# Nanobody variants against a pyridoxamine 5'-phosphate oxidase N-terminal domain-containing protein

The surface that this nanobody covered on its target, a pyridoxamine 5'-phosphate oxidase N-terminal domain-containing protein, centred on a helix with exposed proline, leucine and alanine side chains. Around it lay acidic loops, strands bearing a glutamate and an arginine, and another helix under the binder's CDR1. All structures and effects on binding described here were a prediction model's estimates, presumably reasonable but never measured.

Target sequence: MLDVAPPVITPRGTKIEPSAGAPFEAVRVARDVLHTSRTAALATLDPVSGYPYTTATNIGIEPDGTPFFFAAGLTLHARNMETDARISVTLAPFGKGDALTLPRLTLVGRADRIGPDEVPLAIARYIARYPKAKLYLSLPDTRLYRLRTEGVQINGGPARNASNITPADLRTDLSGAEELMAAAESEATRLNAIKGEASRLAVLAGAKTGRWKITSIDPDGIDLASASDLARLWFAERVETLKQFEKALAQLLK

Starting nanobody: EVQLVESGGGLVQPGGSLTLSCAASGFTYRIHFMAWYRQAPGKKRELVAGIYGADVIMYMDSVKGRFTISRDNAKNSVYLQMNSLRAEDTAVYYCARITYDIGRYTYKGHWGQGTLVTVSS

Predicted structure:
Amino acid sequence: MLDVAPPVITPRGTKIEPSAGAPFEAVRVARDVLHTSRTAALATLDPVSGYPYTTATNIGIEPDGTPFFFAAGLTLHARNMETDARISVTLAPFGKGDALTLPRLTLVGRADRIGPDEVPLAIARYIARYPKAKLYLSLPDTRLYRLRTEGVQINGGPARNASNITPADLRTDLSGAEELMAAAESEATRLNAIKGEASRLAVLAGAKTGRWKITSIDPDGIDLASASDLARLWFAERVETLKQFEKALAQLLK
Amino acid sequence: EVQLVESGGGLVQPGGSLTLSCAASGFTYRIHFMAWYRQAPGKKRELVAGIYGADVIMYMDSVKGRFTISRDNAKNSVYLQMNSLRAEDTAVYYCARITYDIGRYTYKGHWGQGTLVTVSS
């Protein structure tokens, strides 16, 4: 059986002449939106009528940049995804000003349910990012789905569209970073125990002061969360080892 | 190679206590999801308790308040203290290490051989 090429989301992603619009760093903007958006608008397909059904969910990010999200098993969108796995997800800084002037990231793909033996780890990662999720998560009814991304559209604001962003552009490459990834959780725990350390890192990422915790470390940066917000601090250079990580931190915190 | 060895199972009367131990070896890092699962005859395997780092601990509803999971990082060991045992707790208990497999976009589990807990008069 031959593989079918992934769908192109929209031809509006074609190249824009430099004089026709404002240039921007599309991959950087898209990855930043991916790592800093809490709530996703999730669209599923009603299996009887074919109408789109849109709802909200909170989004988690695996260390390789793969988005995942919660759905209780009895919800309409969970039932929709079990019949037709095709979904669309929109991420943006919802509620933070005029939406049409801010970056918006759309991911198109398929919902891939995380298996029952593995879903507790995904729940643990979700709760680390959203501690209040303990209040509504039930292990028997809880489902978590990965988004297997097939197409990407980034809008960076008025007249800022990109034509050639792929799902691979959004992934964090973990190859070669085995030492860092083996140490990542223990390093996050250590740094979170140092008073003010996570908050200083969040402020360096452009966030407001507050009570912040590191939620993930990967070769390209650090994810942080507070009660209400997410932040992403990008390393200047890729980090693969613990020694490189300590050097990157020293430079950032000098 | 990852190796998980459970111990501490046995026969115990209802209301009794038992401590399960799991010694983990063969990996280069300490922090990941470590858990106890159980499987009774004719039933699907289910999570009993799990620990992710120092901060995230989960229990199934029927064992909350009776069971306590803990971890000794220096010994790479995970423990399950089981108190107020009931007949319904009878099962084979498995120690598991669940990780997100780098570069394969999927979860991977390493499982022990299991230790039998029987709660009976």
């Amino acid at each position: 059986m031959l593989d079918v090429a992934p769908p192109v989301i929209t031809p509006r992603g074609t190249k824009i002449e430099p004089s026709a619009g404002a240039p921007f760093e599309a991959v950087r903007v898209a990855r930043d939106v991916l790592h800093t958006s809490r709530t996703a608008a999730l669209a599923t397909l009603d299996p009887v009528s074919g109408y789109p059904y849109t709802t909200a969910t909170n989004i988690g990010i695996e260390p390789d940049g793969t988005p995942f999200f919660f759905a209780a098993g009895l919800t309409l969108h969970a039932r929709n995804m079990e019949t037709d796995a095709r979904i669309s997800v929109t991420l943006a800084p919802f509620g933070k000003g005029d939406a049409l002037t801010l970056p918006r990231l759309t991911l198109v793909g398929r919902a891939d349910r995380i298996g029952p033996d593995e879903v507790p780890l995904a729940i643990a990662r979700y709760i680390a990012r959203y501690p209040k999720a303990k209040l509504y998560l039930s292990l028997p009814d809880t489902r978590l789905y990965r988004l297997r991304t097939e197409g990407v559209q980034i809008n960076g604001g008025p007249a800022r569209n990109a034509s050639n962003i792929t799902p691979a552009d959004l992934r964090t490459d973990l190859s070669g970073a085995e030492e860092l990834m083996a140490a990542a959780e223990s390093e996050a725990t250590r740094l979170n125990a140092i008073k003010g350390e996570a908050s200083r890192l969040a402020v360096l990422a452009g966030a407001k002061t507050g009570r912040w915790k590191i939620t993930s470390i990967d070769p390209d940066g650090i994810d942080l969360a507070s009660a209400s917000d997410l932040a992403r601090l990008w390393f200047a250079e890729r980090v693969e080892t613990l020694k490189q990580f300590e050097k990157a931190l020293a430079q950032l915190l000098k | 190679e990852v190796q998980l060895v459970e111990s501490g199972g046995g026969l115990v009367q209802p209301g009794g206590s038992l401590t399960l131990s799991c010694a983990a070896s063969g990996f280069t890092y300490r922090i990941h999801f470590m858990a106890w699962y159980r499987q009774a005859p004719g039933k699907k395997r289910e999570l009993v308790a799990g620990i992710y780092g120092a901060d995230v601990i989960m229990y199934m509803d029927s064992v909350k308040g009776r069971f306590t999971i803990s971890r000794d990082n220096a010994k790479n060991s995970v423990y399950l203290q089981m108190n107020s045992l009931r007949a319904e707790d009878t099962a084979v208990y498995y120690c598991a290490r669940i990780t997100y497999d780098i570069g394969r976009y999927t979860y991977k589990g390493h499982w022990g051989q299991g230790t039998l807990v029987t709660v009976s008069s």

Residues are numbered sequentially along each chain, not by an antibody scheme. Every mutation was in the binder, and each variant was compared with the parent sequence, meaning the best design up to that point.

## 1. I31V

The predicted effect of I31V in CDR1 was neutral, and the parent sequence was kept. Isoleucine had rested against target E185, whereas the shorter valine made no consistent contact. That contact therefore seemed to contribute little.

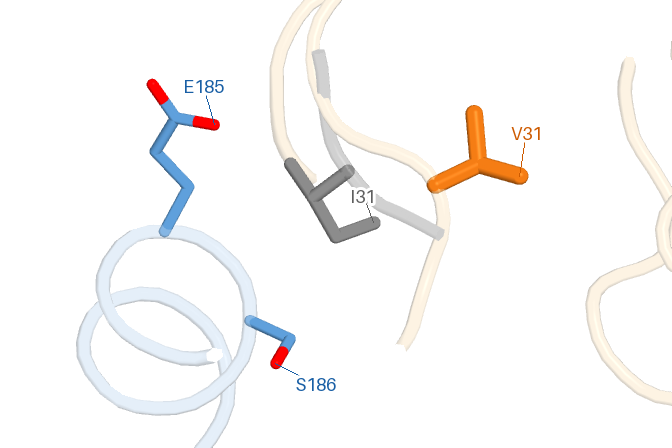
I31V near target E185 and S186, with the old side chain in gray, the new one in orange and target residues in blue. In every panel, a dashed line is a polar contact in that particular model; some don't hold up in repeat predictions, and the text doesn't count them.

## 2. Y107D

Y107D in CDR3 was inferior by the score and was dropped. The tyrosine had hydrogen-bonded to target E62 and packed against I114, E118, L121 and R146. With aspartate, the model found no reliable binding arrangement. A short acid probably could not fill the ring's space, and it would bring negative charge close to the target's glutamates.

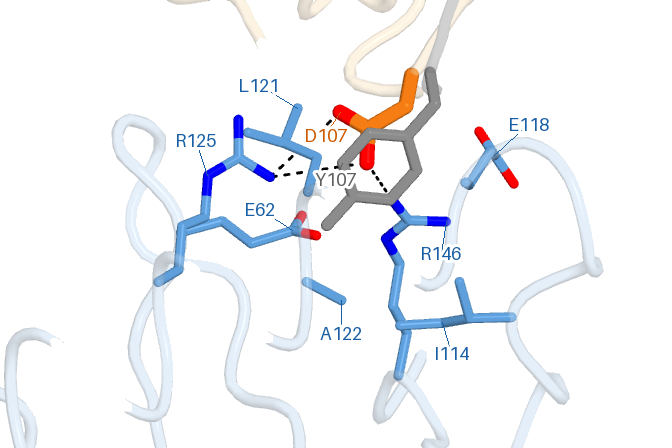
Y107D among target E62, I114, E118, L121 and R146.

## 3. F33V

For F33V in CDR1 the predicted effect was negative, so phenylalanine stayed. Its ring had covered target P120, L121 and A124, the nonpolar face of the central helix. The valine variant could not be placed with confidence. Valine is also hydrophobic, but was presumably too small to span this patch.

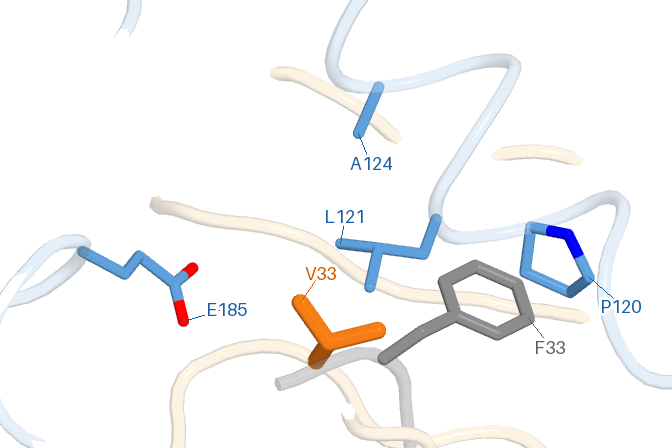
F33V beside target P120, L121, A124 and E185.

## 4. I31L

I31L in CDR1 had a negative predicted effect and was not kept. Isoleucine's contact with target E185 gave way to an uncertain placement. Losing that contact would hardly explain the result, since valine had lost it without cost. Isoleucine and valine both branch at the beta carbon, unlike leucine, so the loop may have preferred that shape.

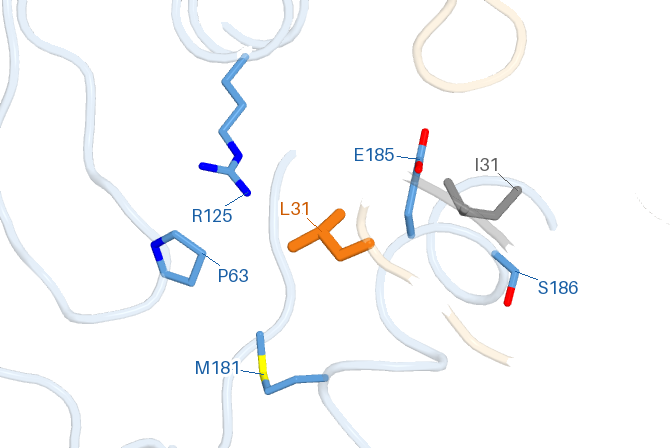
I31L, with the variant laid onto the parent's pose, near target M181, E185 and S186.

## 5. I98F

By the score, I98F in CDR3 was inferior to the parent sequence, which was retained. Isoleucine had sat against target E118 and L121 on the central helix. No dependable contacts could be assigned to phenylalanine, whose rigid ring may have been too bulky for the space.

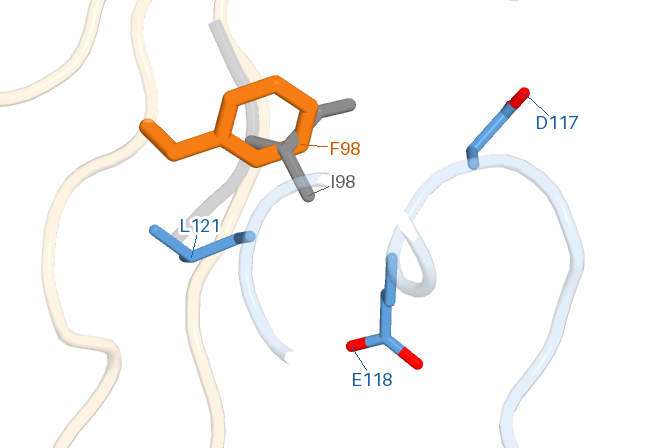
I98F next to target D117, E118 and L121.

## 6. Y100L

The CDR3 mutation Y100L was set aside after a negative predicted effect. Tyrosine had lain against target E62 and D64 and formed a hydrogen bond to D64. The leucine variant's position on the target was unresolved. Leucine has neither a flat ring nor a hydroxyl, which likely made it a poor partner for this acidic patch.

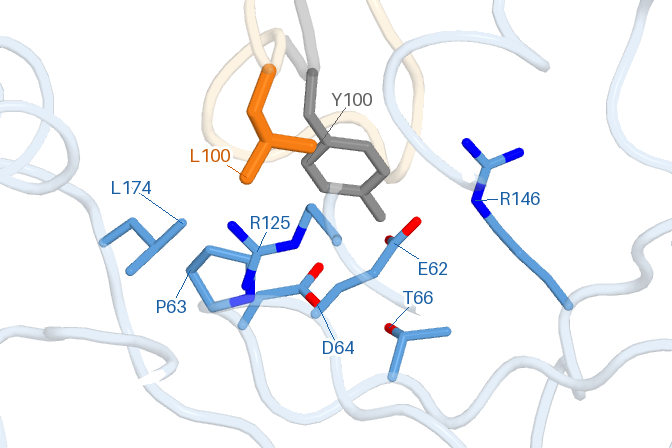
Y100L with target E62, P63, D64 and L174.

## 7. I98R

I98R in CDR3 was inferior by the score, leaving the parent sequence unchanged. Arginine might in principle have paired with target D117 or E118, but no trustworthy complex emerged. The long, charged side chain apparently could not replace isoleucine's compact packing on target E118 and L121.

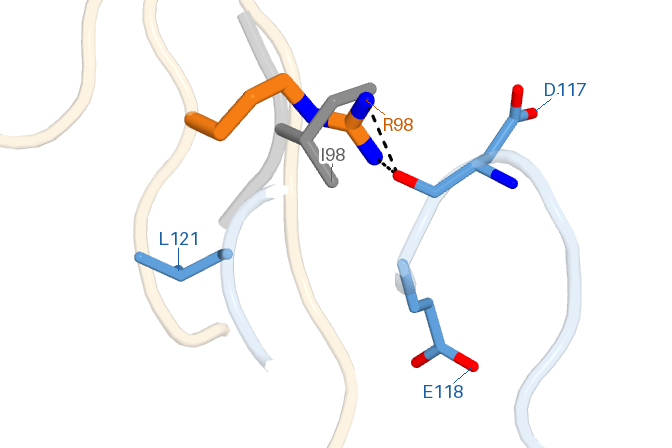
I98R facing target D117, E118 and L121.

## 8. Y107F

The predicted effect of Y107F in CDR3 was negative, and tyrosine was retained. This mutation kept the ring and removed only the hydroxyl, yet the model no longer settled on a binding mode. The hydrogen bond to target E62 thus appeared to matter beyond the ring's packing on E118, L121 and their neighbours.

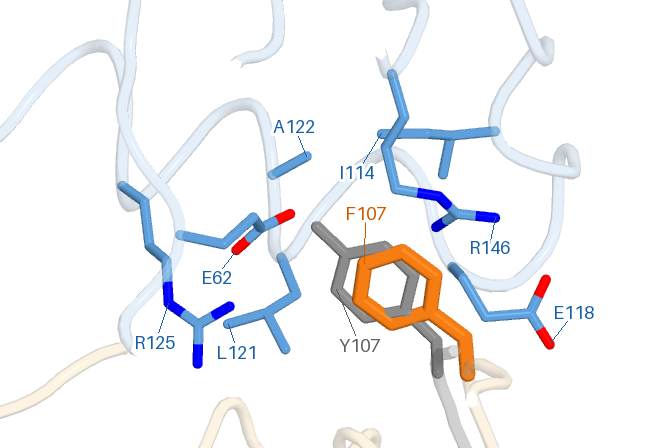
Y107F, with the variant superimposed on the parent's pose, among target E62, E118, L121 and R146.

## 9. I98L

I98L in CDR3 came out inferior by the score and was discarded. Leucine matches isoleucine in size and hydrophobicity, but gave no reliable counterpart to the packing on target E118 and L121. Taken with the phenylalanine and arginine variants, this suggested that the position depended on isoleucine's particular branched shape.

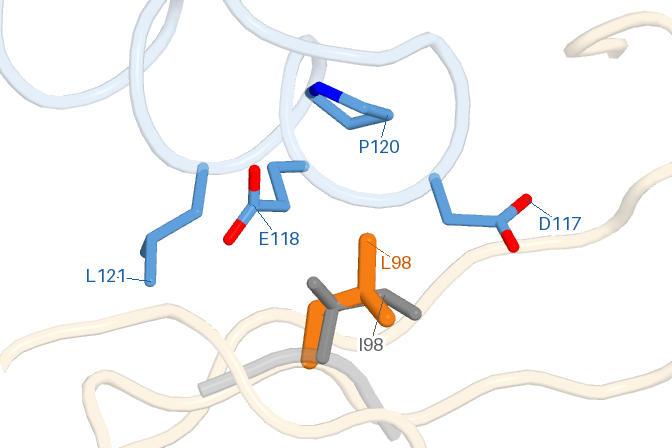
I98L beside target D117, E118, P120 and L121.

## 10. M58I

M58I in CDR2 had a positive predicted effect and entered the parent sequence. Methionine had touched target P120 and I123. Isoleucine kept I123, gave up P120, and reached A124 and I127 farther along the helix, as well as L139 in a loop. A branched, less flexible side chain plausibly fitted this hydrophobic patch more snugly.

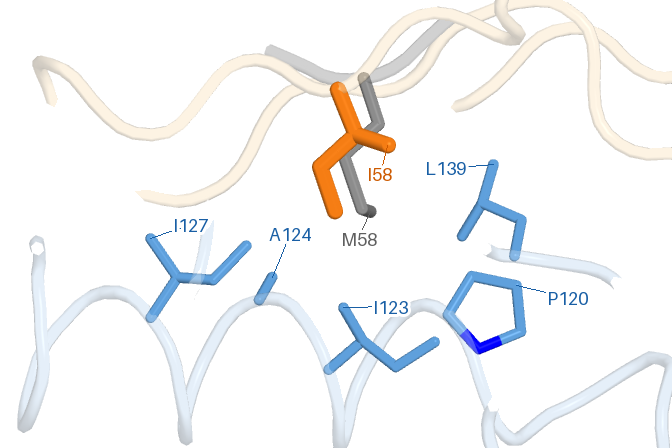
M58I against target P120, I123, A124, I127 and L139.

## 11. Y100L

On the parent sequence carrying M58I, the predicted effect of Y100L was strongly negative, and tyrosine stayed. Here the CDR3 tyrosine had packed against target E62, P63 and D64, still with its hydrogen bond to D64. Leucine again left the complex poorly defined. The contacts did not clearly explain the larger penalty, although a better parent may simply have had more to lose.

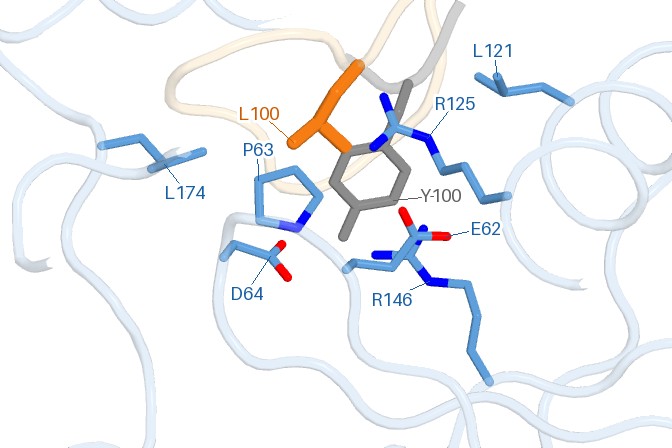
Y100L near target E62, P63, D64, R146 and L174.

## 12. T106N

T106N in CDR3 was far superior by the score and was carried forward with M58I. Threonine had only grazed target R146, whereas asparagine hydrogen-bonded to it. Its amide reaches farther than threonine's hydroxyl and offers a good acceptor for arginine.

Contacts also shifted elsewhere. Binder Y37 gained packing on target P120, and binder Y52 on target E185, while binder I58 picked up target P120 and lost A124 and L139. The benefit may have reflected both the new bond and this resettling of the interface.

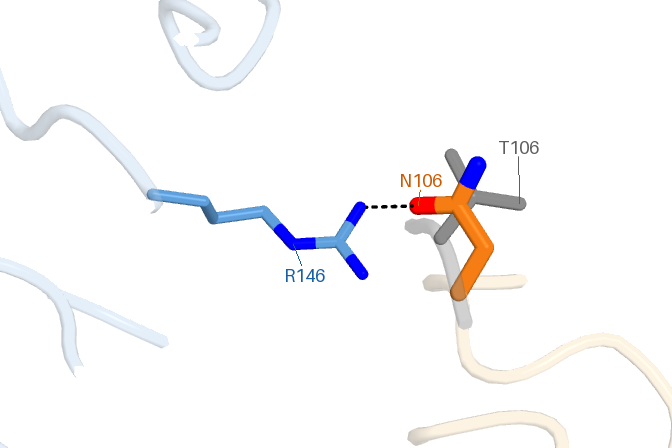
T106N beside target R146.

## 13. Y100W

Y100W in CDR3 was inferior by the score and was not adopted. In this parent, tyrosine had hydrogen-bonded to both target E62 and D64. Tryptophan preserved the packing on E62, P63 and D64, but lost those bonds and exchanged contact with target L174 for R146. Together with the leucine results, this suggested that a ring helped seat the loop and that tyrosine's hydroxyl best suited the acids.

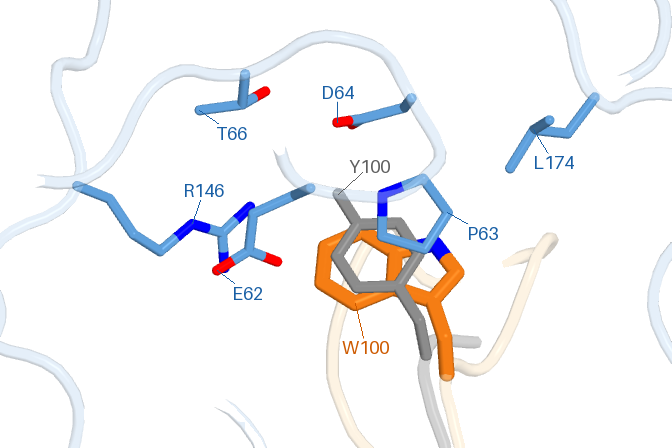
Y100W among target E62, P63, D64, R146 and L174.

## 14. H32Y

With H32Y in CDR1 the predicted effect was negative, so histidine remained. It had packed against target E185 and made a backbone hydrogen bond to it, while tyrosine made only glancing contact. Binder I98 gained packing on target E118, evidently without compensating. Because the lost bond involved the backbone, the larger ring may have displaced the loop.

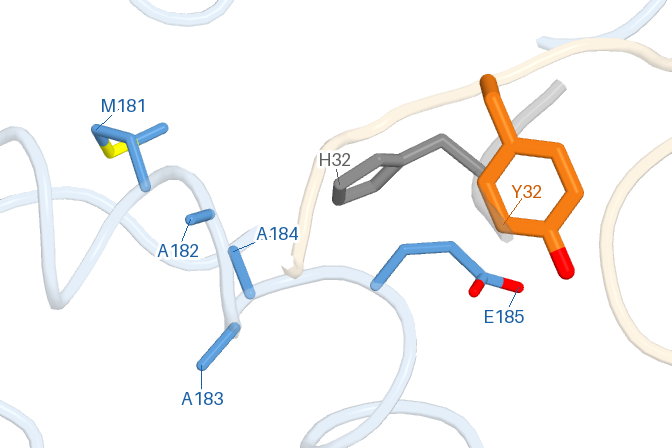
H32Y along the target helix from M181 to E185.

## 15. Y105R

Y105R in CDR3 was superior by the score and joined the parent sequence. Tyrosine had leaned on target D64 and made a backbone hydrogen bond to target R146. Arginine instead formed a salt bridge with D64 and lay against target R171. This brought like charges close together, but the pairing with D64 presumably outweighed both that repulsion and the lost bond.

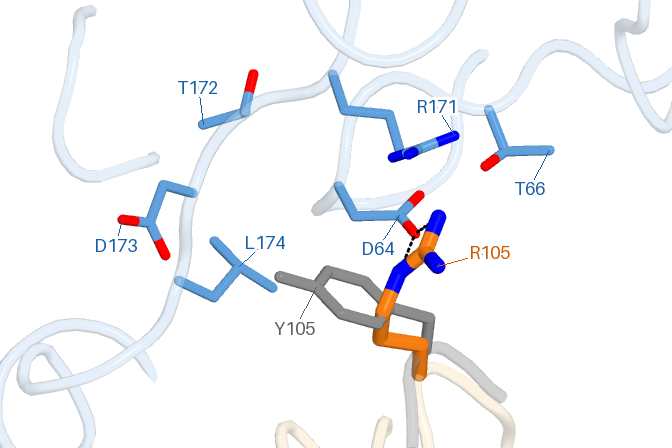
Y105R near target D64, T66, R171 and L174.

## The best design

The best design overall was M58I/Y105R/T106N. It was far superior to the starting nanobody by the score, and its interface was predicted with confidence.

Final sequence: EVQLVESGGGLVQPGGSLTLSCAASGFTYRIHFMAWYRQAPGKKRELVAGIYGADVIIYMDSVKGRFTISRDNAKNSVYLQMNSLRAEDTAVYYCARITYDIGRRNYKGHWGQGTLVTVSS

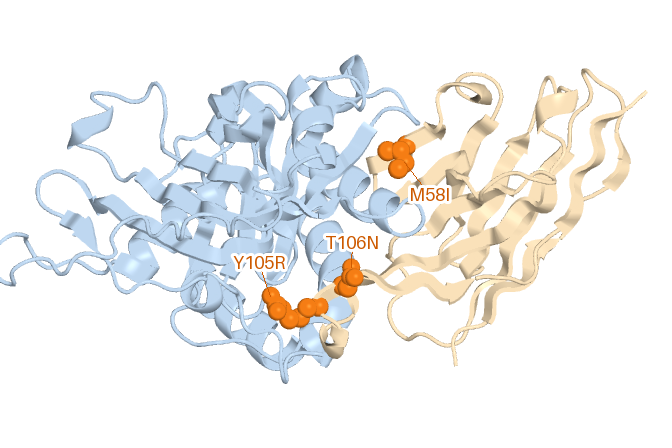
The whole final complex, with the target in pale blue, the binder in pale orange and the side chains of M58I/Y105R/T106N as orange spheres.

## What this target wanted from a binder

On the central helix, from target P120 to A128, the predictions favored closely fitted hydrophobic side chains: phenylalanine at binder position 33 and isoleucine at 58 and 98. Binder Y52 and V56 also covered this helix, and framework Y37, R45 and W111 engaged target D117, although none of these was varied.

At the charged edge, the predictions favored specific polar partners in CDR3. These were tyrosines at 100 and 107 to hydrogen-bond with target D64 and E62, asparagine at 106 for target R146, and arginine at 105 for target D64. In CDR1, near target E185, they accepted isoleucine or valine at 31 and preferred histidine to tyrosine at 32.

They disfavored replacing the rings at binder positions 33, 100 and 107 with smaller side chains, giving up either tyrosine's hydroxyl, and putting a ring or a positive charge at 98. Even leucine for isoleucine was predicted to be costly at 31 and 98, where shape appeared to count as much as hydrophobicity.